Biochemist: The target is a bacterial MOSC domain-containing protein: MQEQERAEITIEKGITGDLRGSQAGRQITILCESSWQNTCDEVNTELPWTTRRVNLLVDGVEFGEGDVGKTIRIGEVRLEITQETYPCSLMDKQHQGLRDALTPKWRGGVCCNVLSAGSIQVGDRVEID

The starting antibody Fv, numbered sequentially along each chain, is: VH: QVQLRESGPGLVKPSQTLSLTCTVSGDSINKGNVIWNWIRQRPGRGLEWIGYILFGKFINYNPSLRSRIAISLETAKNQLSLRLSSVSAADTAIYYCARETLIIRDDESTLLIEFWGQGTLVTVSS VL: DIQMTQSPSSLSASVGDRVTITCRASHNIRNELNWYQQKPGKAPKLLIYAASNLQSGVPSRFSGSGSRTDFTLTISSLQPEDFAAYYCQQTDGRRDTFGQGTRLEIK

Co-folded model of the target and the binder:
């Protein structure tokens, strides 16, 4: 998985070019930087966040169960939080212990539906309503 | 329809390198959320996992064989490869390639092997 | 490593019998346990995934149960075509491991 500075987000397909972005409830996946850092500390290694294979890495915000149904805003883009992105056994196939380290406190991230389309780029402000 | 077929020499001399190829048809070897496995079955024995490659870069080997195994993808040929060095009679087995797939249902996920090759017998003998 | 202990190693039974095969994991593997059937000269075939889910095309006489460390495969009424080896597989850890197998022989 390769990092990008910009992405186009559509209501129908999530991030343009993402084959998974048509799934209702799972169009966009978001990982918090603090959650990823805590995970790496727990498994005592430094892994690129793309190991998690989510669409977006965000800083300055954290998610939990109480955030389901809330809207994330990034410029013109609006995303509705639907559920946690539960870590699966593929995580341990990449690094032993990674799945368990991602399980607490929704560290694995959140899934979203796209409510409004737009372009985003690295450095854009992220807000939760 | 996904099919996997193993190929390689049926007879290998002791101390040489066993080299097998698994040709994948009906889908790309670069497909996400799949793990490419080698598994063997020695005469009269059960299934023994050899190793896997995930995303073309995350590789893990059976510890008992680790120093002798190399698994790789040949993406241009849509092939999975196994090399096992310094073979002995103990390496005589039927060798299978297999695709392990992640299945997601109602926020549950599991790995399972749905596609197996037919297997190829490799005999290590003088 | 997660060790899988399968029992019995072999079993003889008659057509129509109910048979059970057990698999025990050395660690809690949640429900991440699959069952495979292997007929002589053939590649293994998936029967049950995630402890209890029947794979498409598998007869309903096969069922799976268990969680955490103790798992069971049941054939409710044995048929002649069920003569085979059976293997459990865990997928919870970094490395997949198989049970040592159960050879089912028909009397």
């Amino acid at each position: 998985m390769q990092e990008q500075e910009r992405a186009e987000i559509t209501i129908e397909k999530g991030i343009t070019g993402d084959l998974r972005g048509s799934q209702a409830g799972r169009q966009i996946t978001i990982l918090c930087e603090s959650s990823w850092q805590n995970t790496c500390d727990e498994v005592n290694t430094e892994l690129p966040w793309t190991t998690r294979r989510v669409n977006l890495l965000v800083d300055g915000v954290e998610f939990g169960e109480g955030d389901v149904g809330k809207t994330i805003r990034i410029g013109e883009v609006r995303l509705e939080i639907t559920q946690e992105t539960y870590p699966c056994s593929l995580m341990d196939k990449q690094h032993q212990g990674l799945r368990d380290a991602l399980t607490p406190k929704w560290r694995g991230g959140v899934c979203c539906n796209v409510l409004s389309a737009g372009s985003i780029q690295v450095g854009d402000r992220v807000e939760i309503d | 329809q996904v099919q996997l077929r193993e190929s390689g020499p049926g007879l290998v001399k002791p101390s040489q390198t066993l080299s097998l190829t698994c040709t994948v048809s009906g889908d790309s070897i670069n497909k996400g959320n799949v793990i490419w496995n080698w598994i063997r079955q020695r005469p009269g024995r059960g299934l023994e996992w050899i190793g896997y490659i995930l995303f073309g870069k995350f590789i893990n080997y059976n510890p008992s064989l680790r120093s002798r195994i190399a698994i790789s993808l040949e993406t241009a040929k849509n092939q999975l490869s196994l090399r096992l060095s310094s073979v002995s009679a103990a390496d005589t087995a039927i060798y299978y390639c297999a695709r392990e797939t992640l299945i997601i249902r109602d926020d549950e996920s599991t790995l399972l092997i749905e596609f197996w090759g037919q297997g190829t017998l490799v005999t290590v003998s003088s | 490593d997660i060790q899988m202990t399968q029992s019995p190693s072999s079993l003889s039974a008659s057509v129509g019998d109910r048979v059970t095969i057990t698999c025990r994991a050395s660690h809690n593997i949640r429900n991440e346990l699959n069952w495979y059937q292997q007929k002589p000269g053939k590649a293994p075939k998936l029967l049950i995934y995630a402890a209890s889910n029947l794979q498409s095309g598998v007869p309903s006489r096969f069922s799976g149960s268990g969680s955490r460390t103790d798992f069971t495969l049941t054939i409710s009424s044995l048929q002649p075509e069920d003569f085979a080896a059976y293997y459990c597989q865990q997928t919870d850890g970094r490395r997949d491991t198989f049970g040592q197998g159960t050879r089912l022989e028909i009397k």

Structural biologist: Every structure and binding change here is a computational prediction, not an observation.

Biochemist: In CDR-H2, heavy Tyr52 hydrogen-bonds to the backbone of target Lys93, and heavy Leu54 rests against target Leu90 and Lys93. Does a variant with Tyr52Trp and Leu54Gln gain or lose predicted affinity?

Structural biologist: It loses predicted affinity, so the starting design remains the baseline. No reliable bound arrangement emerges. Losing the tyrosine hydroxyl or putting a polar amide beside target Leu90 could each be responsible.

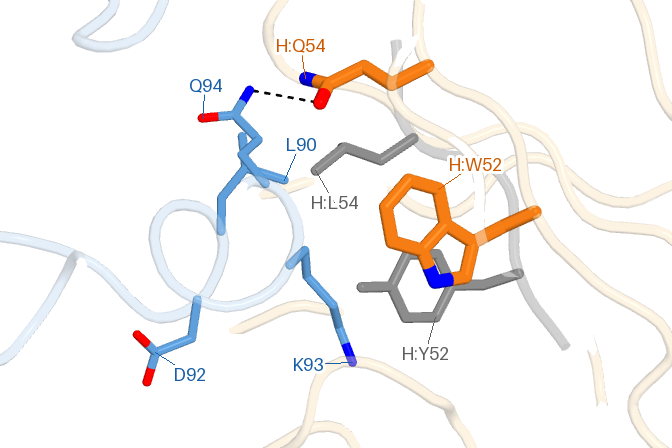
Heavy Tyr52Trp and Leu54Gln near target Leu90, Lys93 and Gln94, with old side chains gray, new ones orange and target residues blue. Each close-up shows one of several predicted models, with close polar atoms joined by dashes; the discussion ignores those that don't recur across predictions.

Biochemist: In CDR-L3, light Thr91 grazes target Ser89 and Lys93, while light Asp92 forms a salt bridge with target Arg99. What is the modelled impact of Thr91Asp with Asp92Asn?

Structural biologist: Predicted binding strength increases, making this the baseline. Light Asp91 gains a backbone hydrogen bond with target Ser89, while light Asn92 gives up the bridge. Heavy Gly32 and Ile104 also gain contacts, with target arginines. Shifting the negative charge may seat the binder better, though neither substitution is isolated.

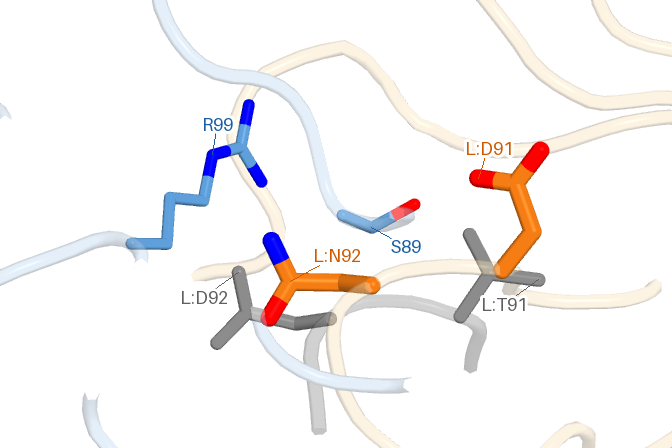
Light Thr91Asp and Asp92Asn with target Ser89 and Arg99.

Biochemist: Heavy Ile35 in CDR-H1 lies against target Leu90 and Lys93. Could Ile35Arg cost the binder some of its predicted grip?

Structural biologist: Yes, the predicted grip loosens greatly, and the baseline stands. The binder cannot be placed with confidence. A long, positive side chain probably suits neither the hydrophobic leucine nor the positive lysine.

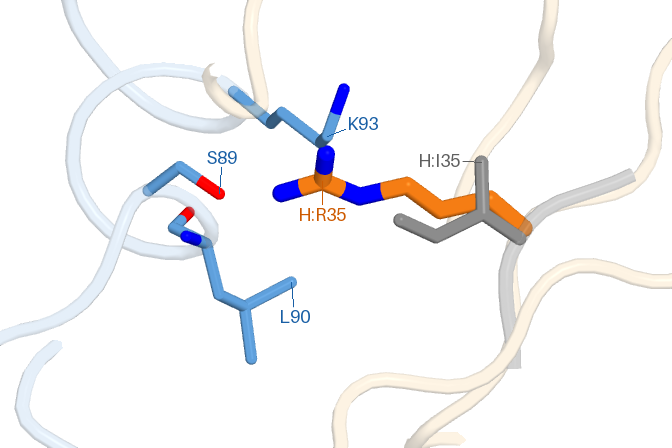
Heavy Ile35Arg, overlaid on the earlier design's pose, with target Ser89, Leu90 and Lys93.

Biochemist: Heavy Gly32 in CDR-H1 and Asp106 in CDR-H3 make backbone hydrogen bonds with target Arg53 and Gln83, respectively. Is Gly32Ser with Asp106Asn a predicted upgrade or downgrade?

Structural biologist: Neither; it is a sideways move in the model, and is not kept. The serine only brushes target Arg53, and the asparagine target Gln23. Both hydrogen bonds disappear, suggesting they contribute little.

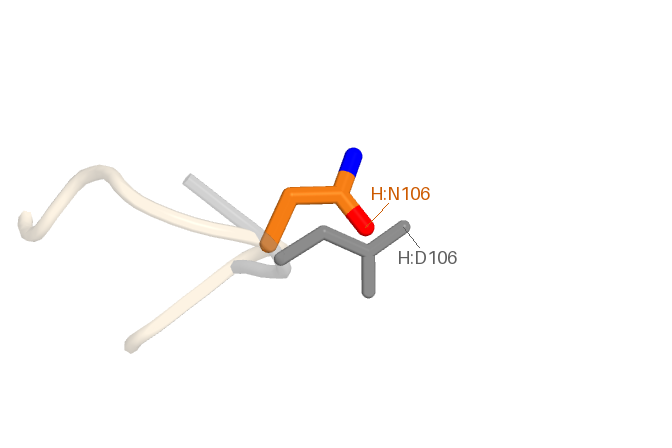
Heavy Asp106Asn, with no target residue near enough to draw.

Biochemist: Heavy Leu54 contacts target Leu90, Lys93 and Gln94, and nearby heavy Phe58 also leans on Gln94. Tell me what Leu54Trp with Phe58Ala does to predicted affinity.

Structural biologist: It lowers it sharply, with no dependable model of the complex, so both are dropped. Tryptophan may crowd the target helix, alanine may leave a gap, or both.

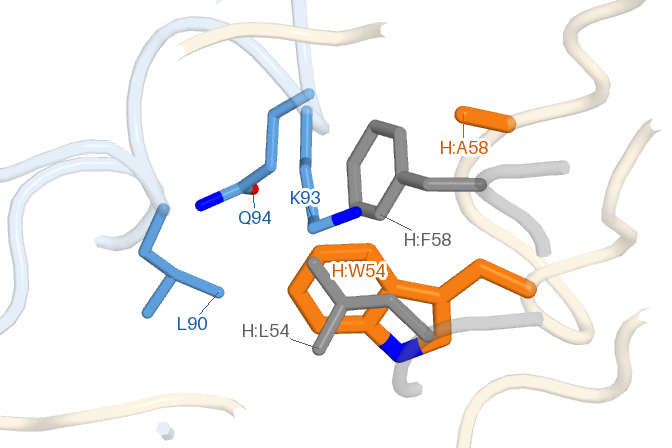
Heavy Leu54Trp and Phe58Ala with target Leu90, Lys93 and Gln94.

Biochemist: Heavy Ile104 in CDR-H3 sits against target Arg20, Gln23 and Arg26. Does Ile104Leu gain or lose affinity in the model?

Structural biologist: Neither; predicted affinity is about the same, and isoleucine stays. Leucine retains only target Arg20. Elsewhere, light Arg30 gains a hydrogen bond to target Tyr86, while heavy Gly32 loses its bond to target Arg53. These changes may offset each other.

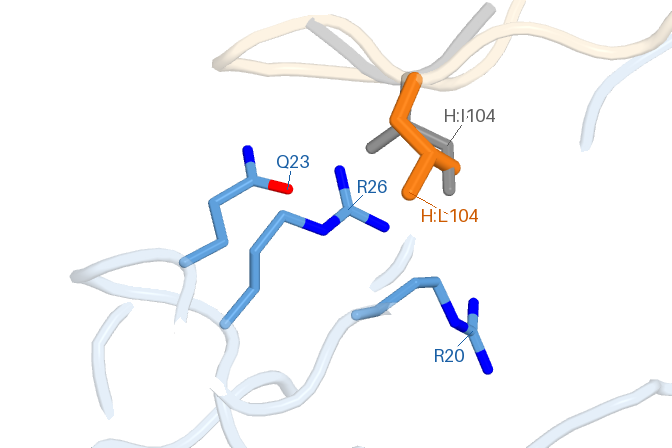
Heavy Ile104Leu with target Arg20, Gln23 and Arg26.

Biochemist: Heavy Phe55 in CDR-H2 nestles against target Arg53 and Gln94. How does Phe55Asp affect computed binding strength?

Structural biologist: Computed binding strength increases, and the variant becomes the baseline. The aspartate forms a salt bridge with target Arg53, whose hydrogen-bond partner switches from heavy Gly32 to Asn33. This arginine seems better served by an opposite charge than by an aromatic ring.

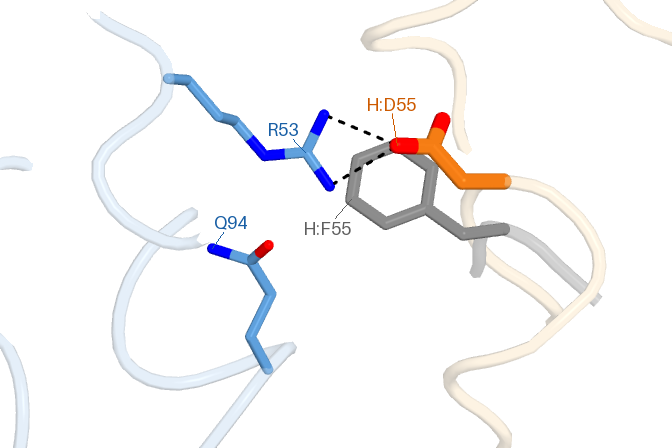
Heavy Phe55Asp with target Arg53 and Gln94.

Biochemist: Heavy Ile104 now touches target Arg20 and Arg26. Could Ile104Trp weaken the predicted grip?

Structural biologist: No, the predicted grip stays much as before, as does the baseline. Tryptophan contacts only target Arg20, so its extra surface apparently goes unused here.

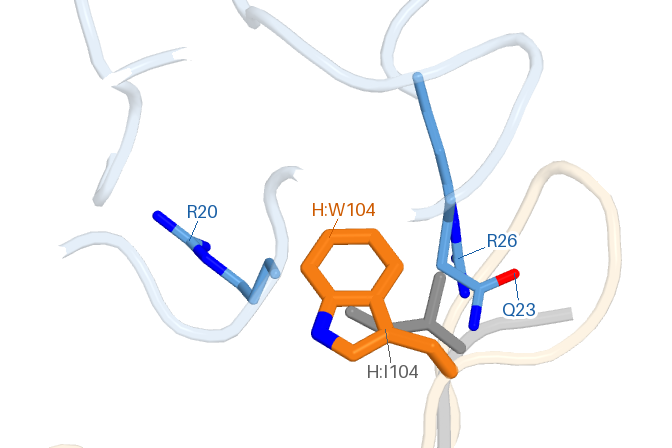
Heavy Ile104Trp with target Arg20, Gln23 and Arg26.

Biochemist: Light Glu32 in CDR-L1 forms a salt bridge with target Arg99, and light Gly93 in CDR-L3 skims target Ser89, Asp92 and Lys93. Is Glu32Asp with Gly93Thr an expected upgrade or downgrade?

Structural biologist: Neither; the prediction hardly moves, and the pair is set aside. The shorter acid keeps the bridge, so charge seems to matter more than length. The threonine makes a backbone hydrogen bond with target Lys93, without evident benefit.

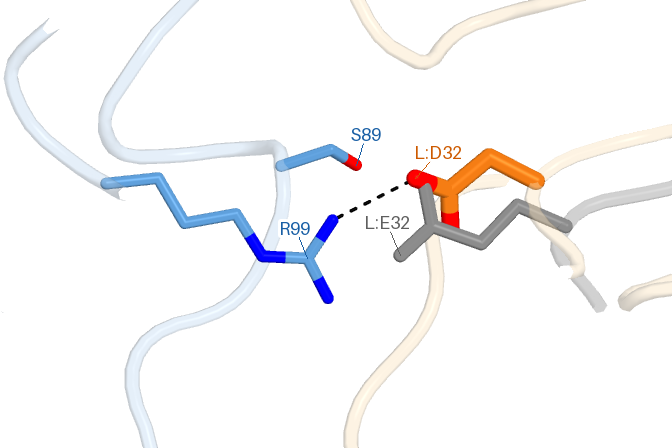
Light Glu32Asp with target Ser89 and Arg99.

Biochemist: Heavy Ser109 in CDR-H3 rests on target Cys88, and light Glu32 still pairs with target Arg99. What does heavy Ser109Asp with light Glu32Asp do to predicted affinity?

Structural biologist: It raises it, and both enter the baseline. Heavy Asp109 forms salt bridges with target Arg20 and Arg26, while light Asp32 holds target Arg99. Other contacts shift, including a lost bridge from heavy Glu100 to target Lys93. The new charge pairing is a plausible explanation, but Ser109Asp is not tested alone.

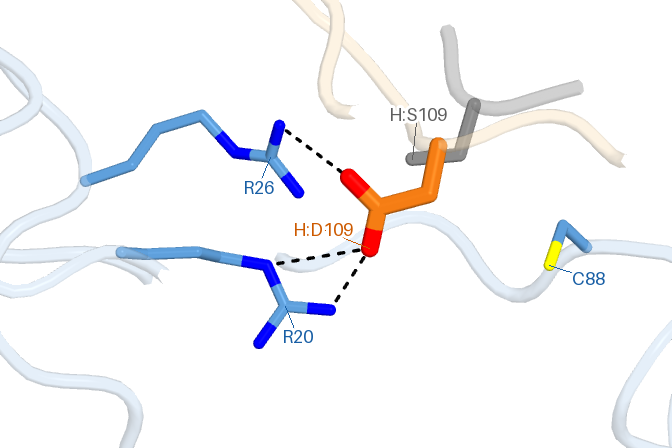
Heavy Ser109Asp with target Arg20, Arg26 and Cys88.

Biochemist: Heavy Leu54 lies on target Leu90 and Lys93, and light Asp96 in CDR-L3 forms a salt bridge with that lysine. Does heavy Leu54Glu with light Asp96Ser gain or lose modelled affinity?

Structural biologist: It loses a great deal of modelled affinity, so the baseline holds. The glutamate hydrogen-bonds to target Gln94 and takes target Arg53 from heavy Asp55. The serine makes no lasting contact, though heavy Glu100 regains target Lys93. Swapping salt-bridge partners probably cannot repay the lost hydrophobic contact, but either substitution could be the costly one.

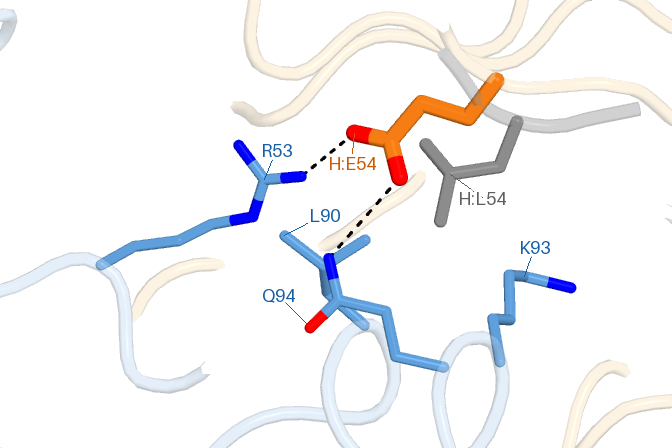
Heavy Leu54Glu with target Arg53, Leu90, Lys93 and Gln94.

Biochemist: Heavy Lys57 in CDR-H2 has no stable target contact, and heavy Ile104 now meets target Leu19 and Arg20. Identify the predicted impact of Lys57Glu with Ile104Trp.

Structural biologist: Predicted binding strength increases, and both are carried forward. Tryptophan spreads across target Gln23, Arg26, Gln83 and Cys111, although heavy Arg105 and Asp109 lose their bonds to target Arg26. Heavy Glu57 makes no steady contact but may complement this positive surface from a distance. Tryptophan alone was neutral on an earlier baseline, so the gain could reflect its new setting, the charge reversal, or both.

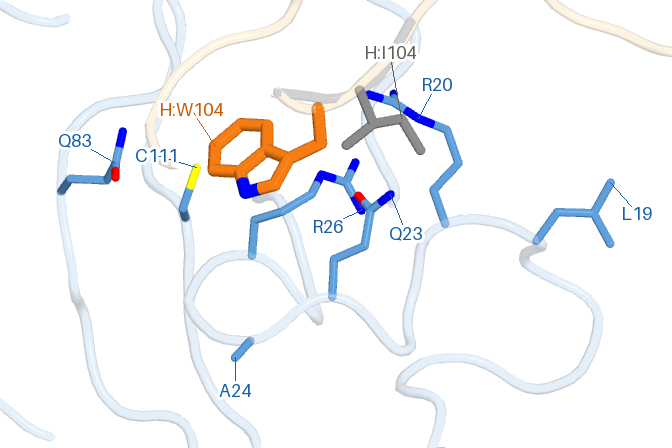
Heavy Ile104Trp with target Arg20, Gln23, Arg26, Gln83 and Cys111.

Biochemist: Heavy Glu108 in CDR-H3 leans on target Tyr86, while light Asn92 lightly touches target Ser89, Asp92 and Arg99. Could heavy Glu108Lys with light Asn92Asp loosen the modelled grip?

Structural biologist: No, the modelled grip is essentially unchanged, and neither is adopted. The lysine only grazes target Tyr86. The restored aspartate bridges to target Arg99 but sits near the target's own Asp92, so attraction and repulsion may cancel.

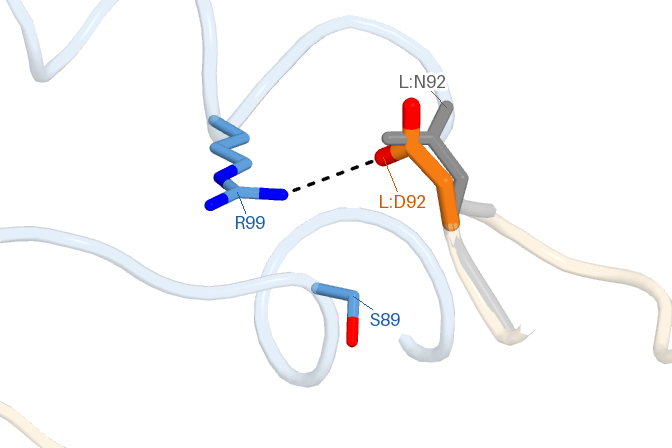
Light Asn92Asp with target Ser89 and Arg99.

Biochemist: In CDR-H3, heavy Asp106 brushes target Gln83, and heavy Asp107 makes a backbone hydrogen bond with it. Is Asp106Glu with Asp107Gly a computed upgrade or downgrade?

Structural biologist: Neither; it is predicted to be a sideways move, leaving the baseline in place. The glutamate finds no stable partner, while glycine preserves the hydrogen bond, which evidently needs no side chain.

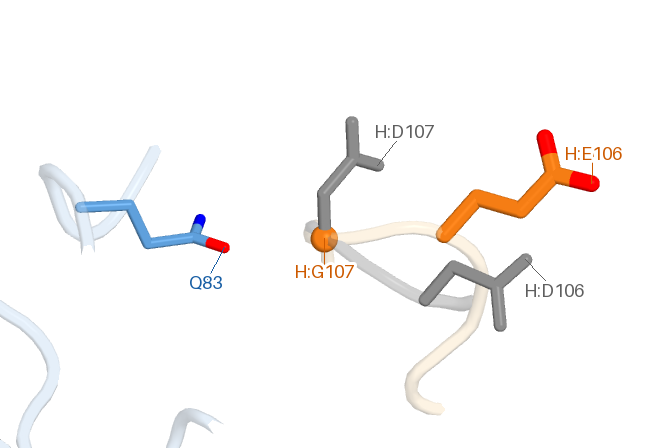
Heavy Asp106Glu and Asp107Gly with target Gln83.

Biochemist: Which design is best overall, and what does this target want?

Structural biologist: The best carries heavy Phe55Asp, Lys57Glu, Ile104Trp and Ser109Asp, with light Glu32Asp, Thr91Asp and Asp92Asn. It has a confidently modelled interface and is predicted to bind far better than the start: VH: QVQLRESGPGLVKPSQTLSLTCTVSGDSINKGNVIWNWIRQRPGRGLEWIGYILDGEFINYNPSLRSRIAISLETAKNQLSLRLSSVSAADTAIYYCARETLIWRDDEDTLLIEFWGQGTLVTVSS VL: DIQMTQSPSSLSASVGDRVTITCRASHNIRNDLNWYQQKPGKAPKLLIYAASNLQSGVPSRFSGSGSRTDFTLTISSLQPEDFAAYYCQQDNGRRDTFGQGTRLEIK

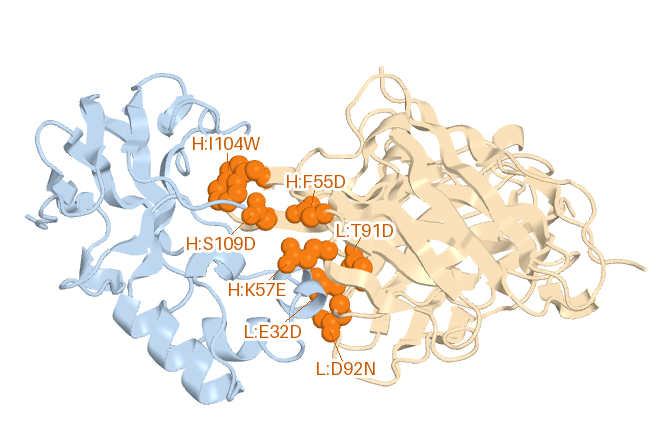
The final complex, with the target pale blue, the binder pale orange and side chains that differ from the start as orange spheres.

Structural biologist: The predictions favor a hydrophobic center surrounded by well-placed acids. Heavy Ile35, Leu54, Leu102 and Leu111 cover target Leu90, while heavy Tyr52 holds the backbone of target Lys93 and heavy Phe58 meets target Gln94. Around them, heavy Asp55 pairs with target Arg53, heavy Asp109 with target Arg20, light Asp32 with target Arg99, and light Asp96 with target Lys93. Light Arg30 supplies the opposite charge for target Asp100.

The favored design also has aspartate at light 91 and a neutral amide at light 92, near the target's Asp92. Heavy 104 accepts several hydrophobic side chains, and heavy 106 to 108 appear tolerant.

The predictions argue against arginine at heavy 35, and against replacing heavy Leu54 with something polar, charged or bulkier, although each of those replacements comes with a second substitution. Even an acid that gains a salt bridge may be a poor trade if it disturbs the center.